# Fitting an antibody to the helical face of an IDEAL domain

A lone phenylalanine stands among leucines and methionines at this binding site, with glutamates and a histidine farther along the helix. The target is an IDEAL domain-containing protein from Peribacillus, possibly just one domain of it, and the binder is an antibody Fv.

Target: MSKKNSYTDLMKKTVMDRQKHNMNYMQNLFIDMLLNEVLLSHSLEKINVRIDHALDTKDEALFQQLSSEKAKLTKRLGT

Starting antibody: VH: EVQLVESGGGLVQPKGSLKLSCAASGFTLSYHTMNWVRQAPGKGLEWVARIMSKSYGGVTYYADSVKDRFTISRDDSQSMLYLQMNNLKTEDTAMYYCVRDLSNYWGQGTSVTVSS VL: DIQMTQSPASLSASVGETVTITCRASGNDVSLLAWFQQKQGKSPQLLVYNTYILEDGVPSRFSGSGSGTQYSLKINSLQPEDFGSYYCQHIQLNSSTFGGGTKLEIK

The predicted pose of the binder on its target:
């Protein structure tokens, strides 16, 4: 009788500990997602400014290089 | 350049409804988690709602103060974010801001006044 | 939900001084911590995110720090353009909480 009550208390604690662990895991994934999106978006904005400059100065080699880098960044954002 | 432009604010009576819009430009909305944040006159900032990016299924979250009354939604093809506000209370009177990601871009806000 | 206690509520300081604003979280959950400046009549502007990282274009006299549930924003060599209101934001998956704000006035 008393051992069953102690077992039930242990099971409740185990479930609560697992729920907290899962929430922390999900929050870490969310944080990583936010940071990655912000950092990649900042890089994309900077590349766009550099592309506009390359076009204004007619620097074909720089334009092609930056366009390739932009394509790689855009693919990473979309995944 | 990144721009967020809110609209749809105005004067509304208690228990009324209002739908706010946020037009996004200069970026691809579907890549980003979006938020609504409000500020009552002379008061601090209060987070209202979040809608996750398309990659994360567009899941929505709400502050307890607005849960079951407000609905955040997005139309990524039109680059629009929405906040449907129902059963409005005087406490909902505030400037409402559209905010991208971890709050690195804010719109100029749209004013909502709930008064008899 | 996590409560954020921000202090002081108001602060008066001279140009050239160093000031520190603090936020304390009610729990030690995994989160992002950000700091914002808001000039009167304007939208807030991001200063610091992920506790330590300065947003692009923010002067290096701003810095963020944190340990446990305690977070700080420090402004070295205060300038006239630094007056305004400051807020911390504690960001979690299913919620966000702003501190109550600190109004910084230049003497």
């Amino acid at each position: 009788m008393s051992k069953k009550n102690s077992y039930t208390d242990l099971m409740k604690k185990t479930v609560m500990d697992r729920q907290k662990h899962n929430m922390n895991y999900m929050q870490n994934l969310f944080i990583d997602m936010l940071l990655n999106e912000v950092l990649l978006s900042h890089s994309l904005e900077k590349i766009n400014v550099r592309i506009d400059h390359a076009l204004d100065t007619k620097d074909e080699a720089l334009f092609q290089q930056l366009s390739s880098e932009k394509a790689k960044l855009t693919k990473r954002l979309g995944t | 350049e990144v721009q967020l432009v809110e609209s749809g604010g105005g004067l509304v009576q208690p228990k009324g409804s209002l739908k706010l819009s946020c037009a996004a430009s200069g970026f691809t909305l579907s890549y980003h988690t979006m938020n609504w944040v409000r500020q009552a006159p002379g008061k601090g900032l209060e987070w209202v709602a979040r809608i996750m990016s398309k990659s994360y299924g567009g899941v929505t979250y709400y502050a307890d103060s607005v849960k079951d009354r407000f609905t955040i939604s997005r139309d990524d093809s039109q680059s629009m974010l929405y906040l449907q506000m129902n059963n409005l209370k005087t406490e909902d009177t505030a400037m409402y801001y559209c905010v991208r990601d971890l709050s690195n871009y804010w719109g100029q806000g749209t004013s909502v006044t709930v008064s008899s | 939900d996590i409560q954020m206690t921000q202090s002081p509520a108001s602060l008066s300081a001279s140009v050239g001084e160093t000031v520190t604003i603090t936020c304390r979280a009610s729990g030690n959950d995994v989160s992002l911590l950000a700091w914002f400046q808001q000039k009167q009549g304007k939208s807030p502007q991001l200063l610091v995110y992920n506790t330590y990282i300065l947003e692009d274009g923010v002067p290096s006299r701003f810095s963020g720090s944190g340990s446990g549930t305690q977070y700080s924003l420090k402004i070295n060599s205060l300038q006239p353009e630094d007056f305004g209101s400051y807020y911390c934001q504690h960001i979690q998956l299913n919620s966000s909480t702003f501190g109550g704000g600190t109004k910084l006035e230049i003497k």

All structures and binding effects here come from prediction, with no laboratory measurement behind them. Numbering runs sequentially along each chain rather than following an antibody scheme, and residues without a heavy-chain or light-chain label belong to the target. Each step mutates the incumbent, the best design so far.

## Around Phe30 and Met33

Heavy-chain Ser53 grazes Glu37, and light-chain Leu93 rests on Met26 and Phe30. What follows from heavy-chain Ser53Lys + light-chain Leu93Ile?

Predicted binding is improved, and both mutations are carried forward. The lysine lies against Met33 and forms a salt bridge with Glu37, while the isoleucine keeps the leucine's packing and adds a backbone hydrogen bond to Gln27. The charge pairing plausibly helps, though either mutation could contribute.

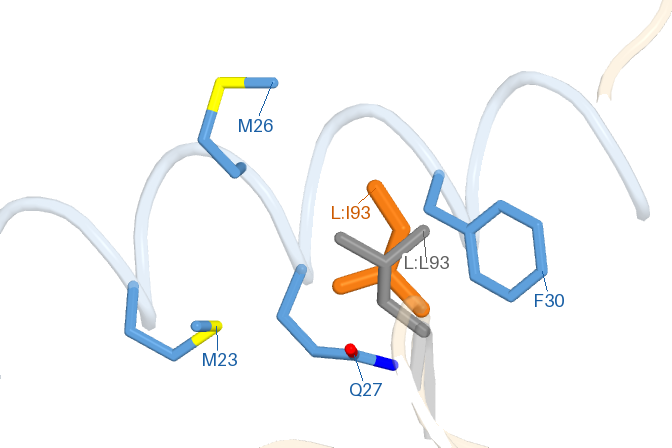
Light-chain Leu93Ile beside Met26, Gln27 and Phe30, with the old side chain gray, the new one orange and target residues blue. The close-ups each come from a single predicted structure, whose polar contacts are dashed; the text follows the consensus of the predictions, so the two can differ.

Heavy-chain Thr33 only brushes Met33, and light-chain Asn50 sits against Leu35. How does the more hydrophobic pair heavy-chain Thr33Val + light-chain Asn50Met fare?

It is predicted to diminish binding sharply. No reliable pose emerges, so there are no contacts to explain the loss.

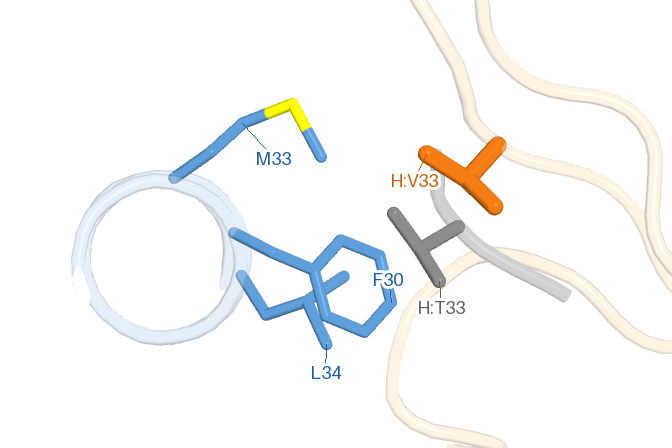
Heavy-chain Thr33Val near Phe30, Met33 and Leu34.

## The charged end of the helix

Heavy-chain Tyr105 hydrogen-bonds to Glu45, and light-chain Asp56 now leans on His42. What does heavy-chain Tyr105Trp + light-chain Asp56Lys do?

Predicted binding is essentially unchanged, and the incumbent stays. The tryptophan hardly reaches Glu45, but the lysine forms a salt bridge with it while still touching His42. One polar contact may compensate for the other.

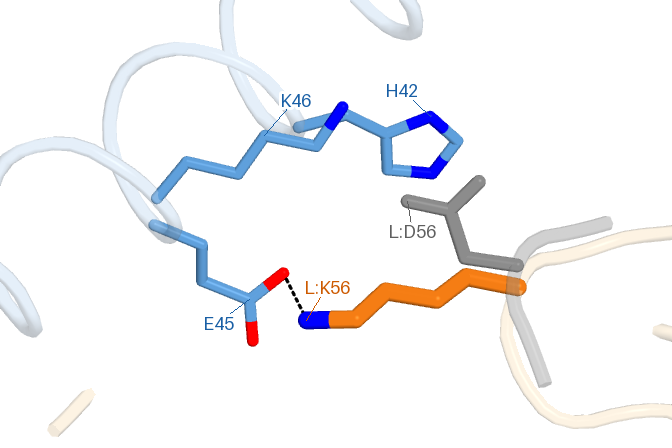
Light-chain Asp56Lys with His42, Glu45 and Lys46.

## From Gln27 to Lys46

Heavy-chain Arg100 hydrogen-bonds to Ser41, and light-chain Ile91 presses on Phe30. What happens with heavy-chain Arg100Thr + light-chain Ile91Pro?

This step comes out far behind in the prediction, and the antibody cannot be placed with confidence. Threonine lacks arginine's reach and charge, and proline restricts the backbone, so either could disturb its loop.

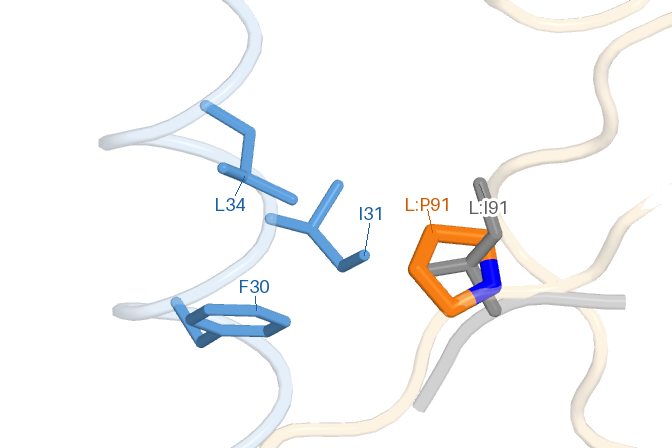
Light-chain Ile91Pro near Phe30, Ile31 and Leu34.

Light-chain Leu32 nestles against Ile31, Leu34 and Leu35, while light-chain Gln92 lies on Gln27. What is the effect of light-chain Leu32Tyr + Gln92Met?

The modelled interface deteriorates. Methionine still touches Gln27, but tyrosine retains only Ile31. A flat ring may fit this aliphatic patch less well than a branched side chain.

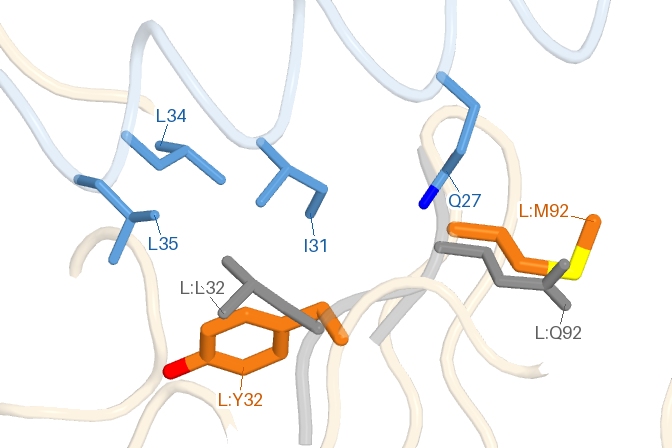
Light-chain Leu32Tyr + Gln92Met with Gln27, Ile31, Leu34 and Leu35.

Light-chain Asp56 touches His42, and light-chain Ile93 contacts Met26, Gln27 and Phe30. Where does light-chain Asp56Glu + Ile93Leu lead?

The pair is predicted to boost binding and becomes the incumbent. Glutamate, one carbon longer, stays on His42 and forms a salt bridge with Lys46, a plausible source of the gain. The restored leucine loses Met26 but keeps Phe30 and the backbone bond to Gln27, so that bond does not require isoleucine.

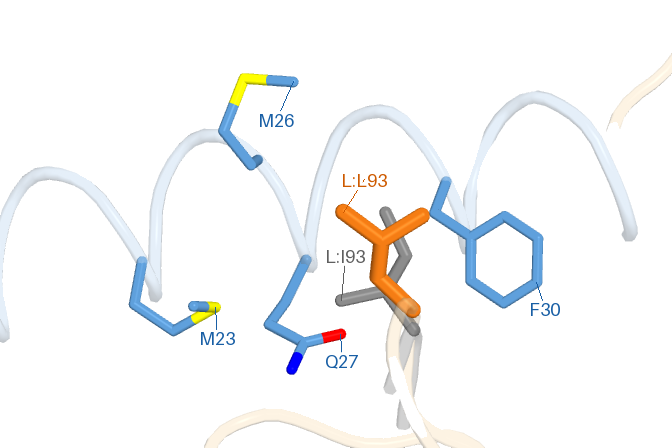
Light-chain Ile93Leu beside Met26, Gln27 and Phe30.

## The middle of the helix

Heavy-chain Asn104 hydrogen-bonds to Glu37, and light-chain Leu32 covers Ile31, Leu34 and Leu35. How does heavy-chain Asn104Asp + light-chain Leu32Ile compare?

Predicted binding is reduced. Isoleucine preserves the leucine's contacts, whereas aspartate has no lasting partner, and heavy-chain Arg100 loses a salt bridge to Glu37. Replacing a hydrogen-bond donor with a negative charge near that glutamate is the likelier cause.

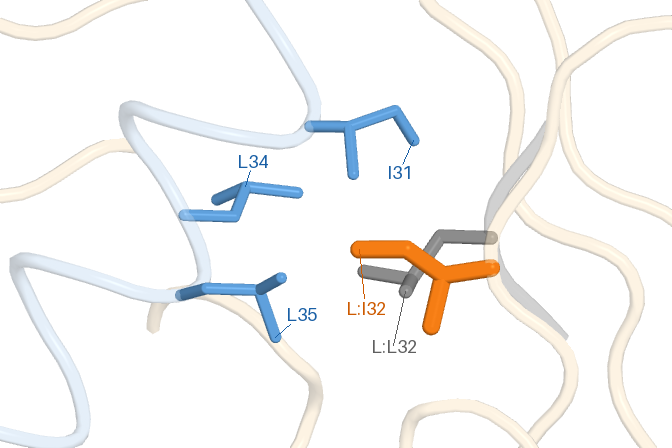
Light-chain Leu32Ile against Ile31, Leu34 and Leu35.

Alongside light-chain Leu32 on that same patch, light-chain Tyr49 rests on Leu35 and Val38. What comes of light-chain Leu32Met + Tyr49Phe?

The combination is predicted to be harmful. Phenylalanine keeps the tyrosine's partners, but methionine lets go of Leu34, and heavy-chain Asn104 loses its bond to Glu37. Poorer coverage of Leu34 may matter, though the missing hydroxyl could too.

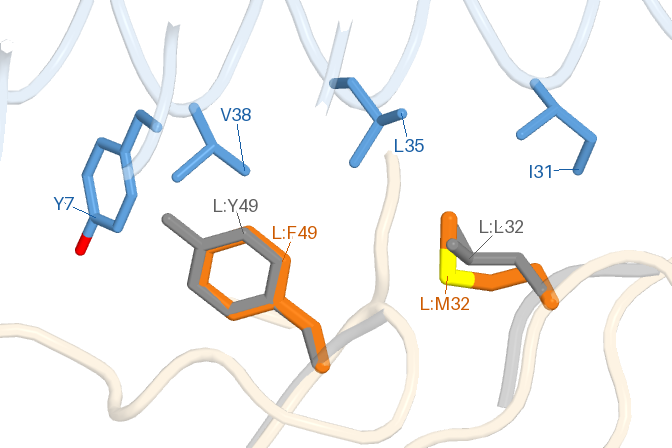
Light-chain Leu32Met + Tyr49Phe near Ile31, Leu35 and Val38, with the old binder laid onto the new pose.

Heavy-chain Asp101 sits against the similarly charged Glu37, and light-chain Ile91 touches Phe30. What results from heavy-chain Asp101Tyr + light-chain Ile91Pro?

The modelled interface deteriorates greatly, and the pose shifts. Tyrosine merely skims Leu34 and Val38, while proline leaves Phe30 for Leu34 and a backbone bond to Gln27. Both steps containing this proline are predicted to lose heavily, which casts suspicion on it without isolating it.

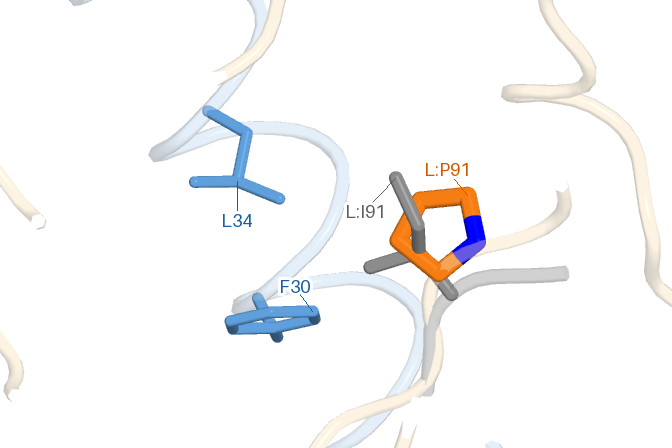
Light-chain Ile91Pro near Phe30 and Leu34.

## The rim and the heavy-chain loops

Light-chain Glu55 hydrogen-bonds to His42, and light-chain Gln92 lies along Gln27. What does light-chain Glu55Ala + Gln92Ser do?

It comes out behind in the prediction. Alanine makes no steady contact, and serine only grazes Gln27 and Phe30. Light-chain Glu56 picks up a bond to His42, but the shortened side chains probably leave too little surface in contact.

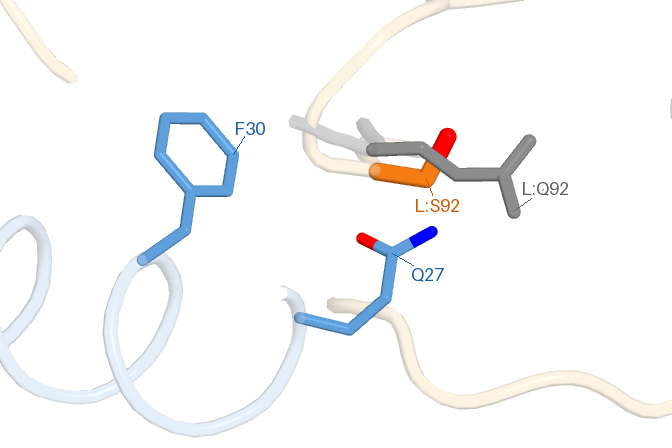
Light-chain Gln92Ser near Gln27 and Phe30.

Heavy-chain Thr33 scarcely meets Met33, and light-chain Asn28 has no stable target partner. How does heavy-chain Thr33Phe + light-chain Asn28Asp turn out?

It is predicted to diminish binding. The aspartate makes no lasting contact, while the ring reaches Phe30, Met33, Leu34 and Glu37. However, heavy-chain His32 and Arg100 lose Glu37, and heavy-chain Met52 loses Met33. The ring may gain its contacts by crowding out its neighbours.

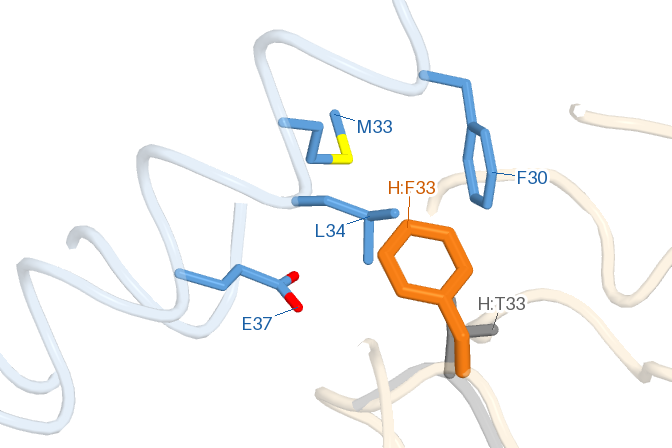
Heavy-chain Thr33Phe among Phe30, Met33, Leu34 and Glu37.

Heavy-chain Tyr31 lies across Thr74, Leu77 and Gly78, and heavy-chain Tyr56 rests on Met33. What follows from heavy-chain Tyr31Lys + Tyr56Arg?

Predicted binding is reduced. Lysine keeps Leu77 and Gly78 and bonds to the Thr74 backbone, and arginine stays on Met33, but several contacts with Glu37 vanish. Flexible, charged side chains may cover these uncharged surfaces less well than rings.

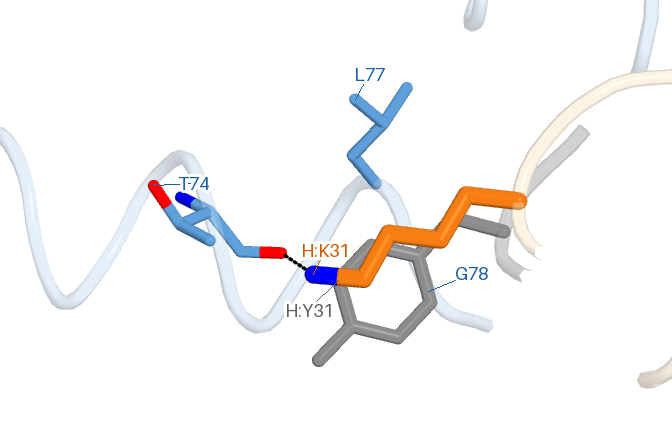
Heavy-chain Tyr31Lys beside Thr74, Leu77 and Gly78.

Heavy-chain Met52 spans Phe30 and Met33, sharing the latter with heavy-chain Tyr56. What happens with heavy-chain Met52Ile + Tyr56Met?

This step is predicted to be harmful. The new methionine holds Met33, but the isoleucine reaches only Phe30, and light-chain Ile91 slips off that ring. Packing around this hydrophobic patch seems to loosen.

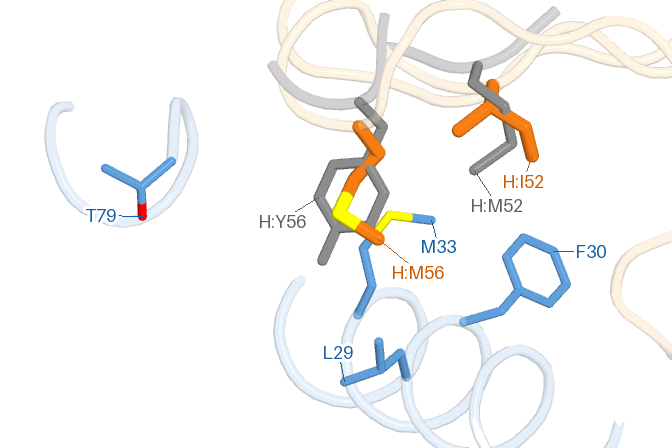
Heavy-chain Met52Ile + Tyr56Met with Leu29, Phe30, Met33 and Thr79.

## Glu37, His42 and their surroundings

Heavy-chain Asp101 still abuts Glu37, and light-chain Glu55 still bonds to His42. What is the effect of heavy-chain Asp101Val + light-chain Glu55Leu?

The modelled interface improves, and both mutations join the incumbent. Valine settles on Leu34, leucine lies against His42, and heavy-chain Thr33 now hydrogen-bonds to Glu37 through backbone and side chain. Relieving the charge repulsion probably helps, while leucine maintains a contact that alanine could not. Their shares cannot be separated.

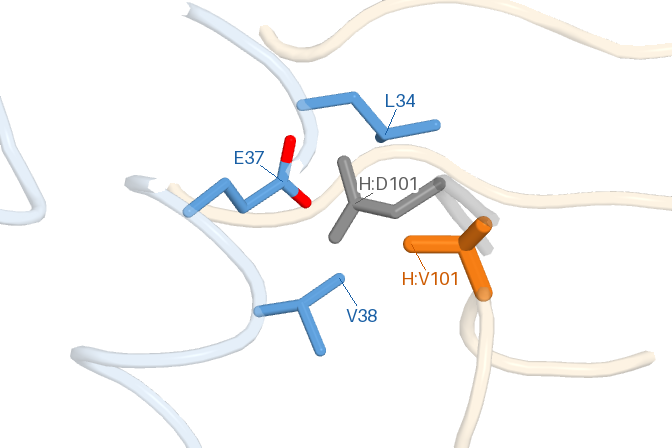
Heavy-chain Asp101Val near Leu34, Glu37 and Val38.

Heavy-chain Ser55 touches Thr79 and bonds to its backbone, and heavy-chain Tyr56 does the same with Met33. How does heavy-chain Ser55Asn + Tyr56Trp fare?

It comes out behind in the prediction. Asparagine moves to Gly78, while tryptophan covers Leu29, Phe30 and Met33 and bonds to the Thr79 backbone. The broader packing may not repay the lost bond to Met33 and those between heavy-chain Thr33 and Glu37.

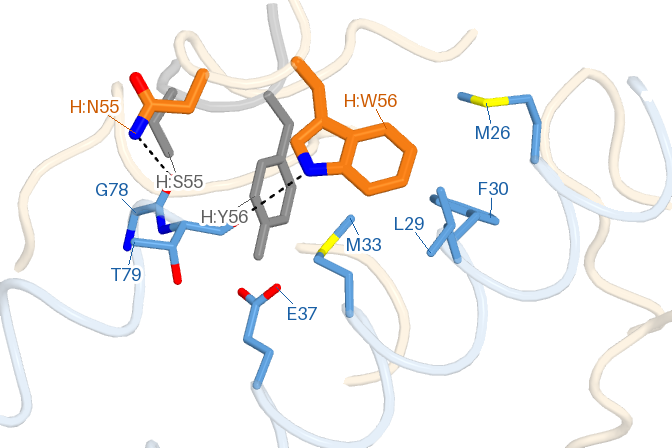
Heavy-chain Ser55Asn + Tyr56Trp near Leu29, Phe30, Met33, Gly78 and Thr79.

Heavy-chain Tyr56 and Tyr105 each combine packing with a hydrogen bond, at Met33 and Glu45 respectively. What does heavy-chain Tyr56Phe + Tyr105Leu do?

Predicted binding is reduced. Phenylalanine touches Leu29 and Met33 without the hydrogen bond, leucine finds no steady partner, and heavy-chain Thr33 again releases Glu37. At least one tyrosine hydroxyl may be helping to position the antibody.

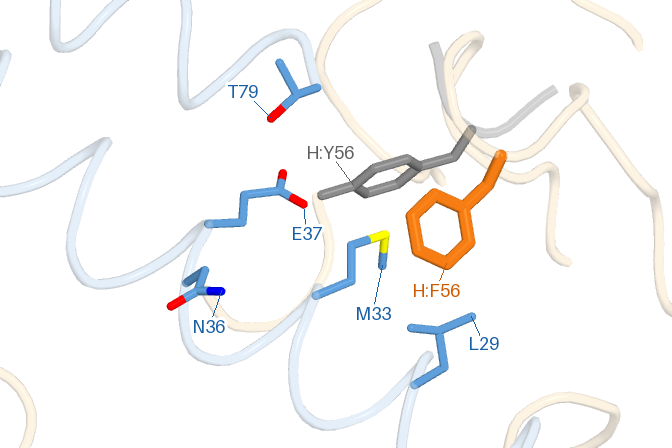
Heavy-chain Tyr56Phe near Leu29, Met33 and Glu37.

Heavy-chain Val101 touches Leu34, and light-chain Leu32 now touches Ile31 and Leu34. Where does heavy-chain Val101Phe + light-chain Leu32Ile lead?

The pair is predicted to be harmless but no real advance, so the incumbent stays. Phenylalanine adds Val38 and isoleucine adds Leu35, while heavy-chain Arg50 and Met52 and light-chain Ile91 lose Phe30. The gains and losses may cancel.

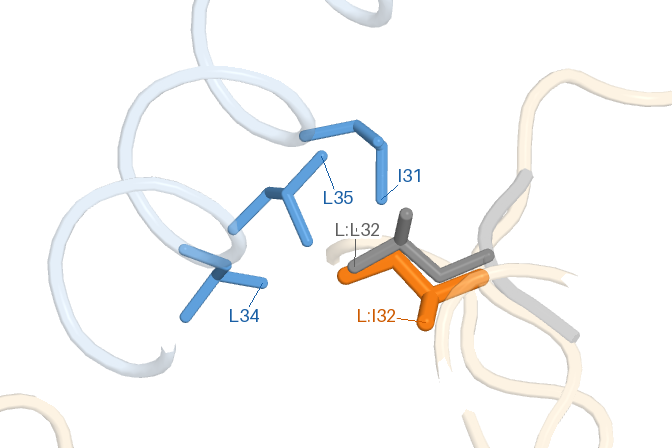
Light-chain Leu32Ile beside Ile31, Leu34 and Leu35.

## The whole interface

The best design overall carries heavy-chain Ser53Lys + Asp101Val and light-chain Glu55Leu + Asp56Glu. It comes out far ahead of the start in the prediction, with moderate confidence in its interface.

Final antibody: VH: EVQLVESGGGLVQPKGSLKLSCAASGFTLSYHTMNWVRQAPGKGLEWVARIMKKSYGGVTYYADSVKDRFTISRDDSQSMLYLQMNNLKTEDTAMYYCVRVLSNYWGQGTSVTVSS VL: DIQMTQSPASLSASVGETVTITCRASGNDVSLLAWFQQKQGKSPQLLVYNTYILLEGVPSRFSGSGSGTQYSLKINSLQPEDFGSYYCQHIQLNSSTFGGGTKLEIK

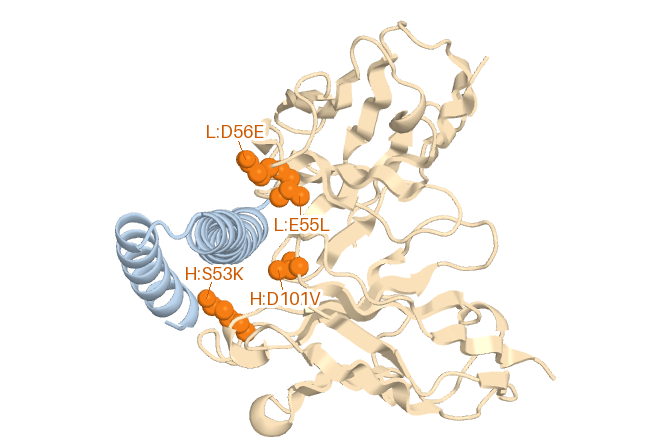
The final complex, with the target pale blue, the binder pale orange and side chains that differ from the start as orange spheres.

The predictions favor hydrophobic coverage along the helix: heavy-chain Met52 and light-chain Ile91 and Leu93 on Phe30, leucine or isoleucine at light-chain 32 against Ile31 and Leu34, and valine or phenylalanine at heavy-chain 101 on Leu34. Heavy-chain Leu102 and light-chain Tyr49 continue that coverage over Val38.

Around this core, they favor small, polar heavy-chain Thr33 and long heavy-chain Lys53 beside Glu37, with heavy-chain Arg100 and Tyr105 meeting Glu45. Light-chain Leu55 and Glu56 are long enough to reach His42 and Lys46, while heavy-chain Tyr31 and Tyr56 cover Leu77 and Met33.

Since mutations always come in pairs, the warnings are inferences. The predictions argue against negative charge near Glu37, proline at light-chain 91, replacing heavy-chain Tyr56, and bulk that adds contacts by displacing its neighbours.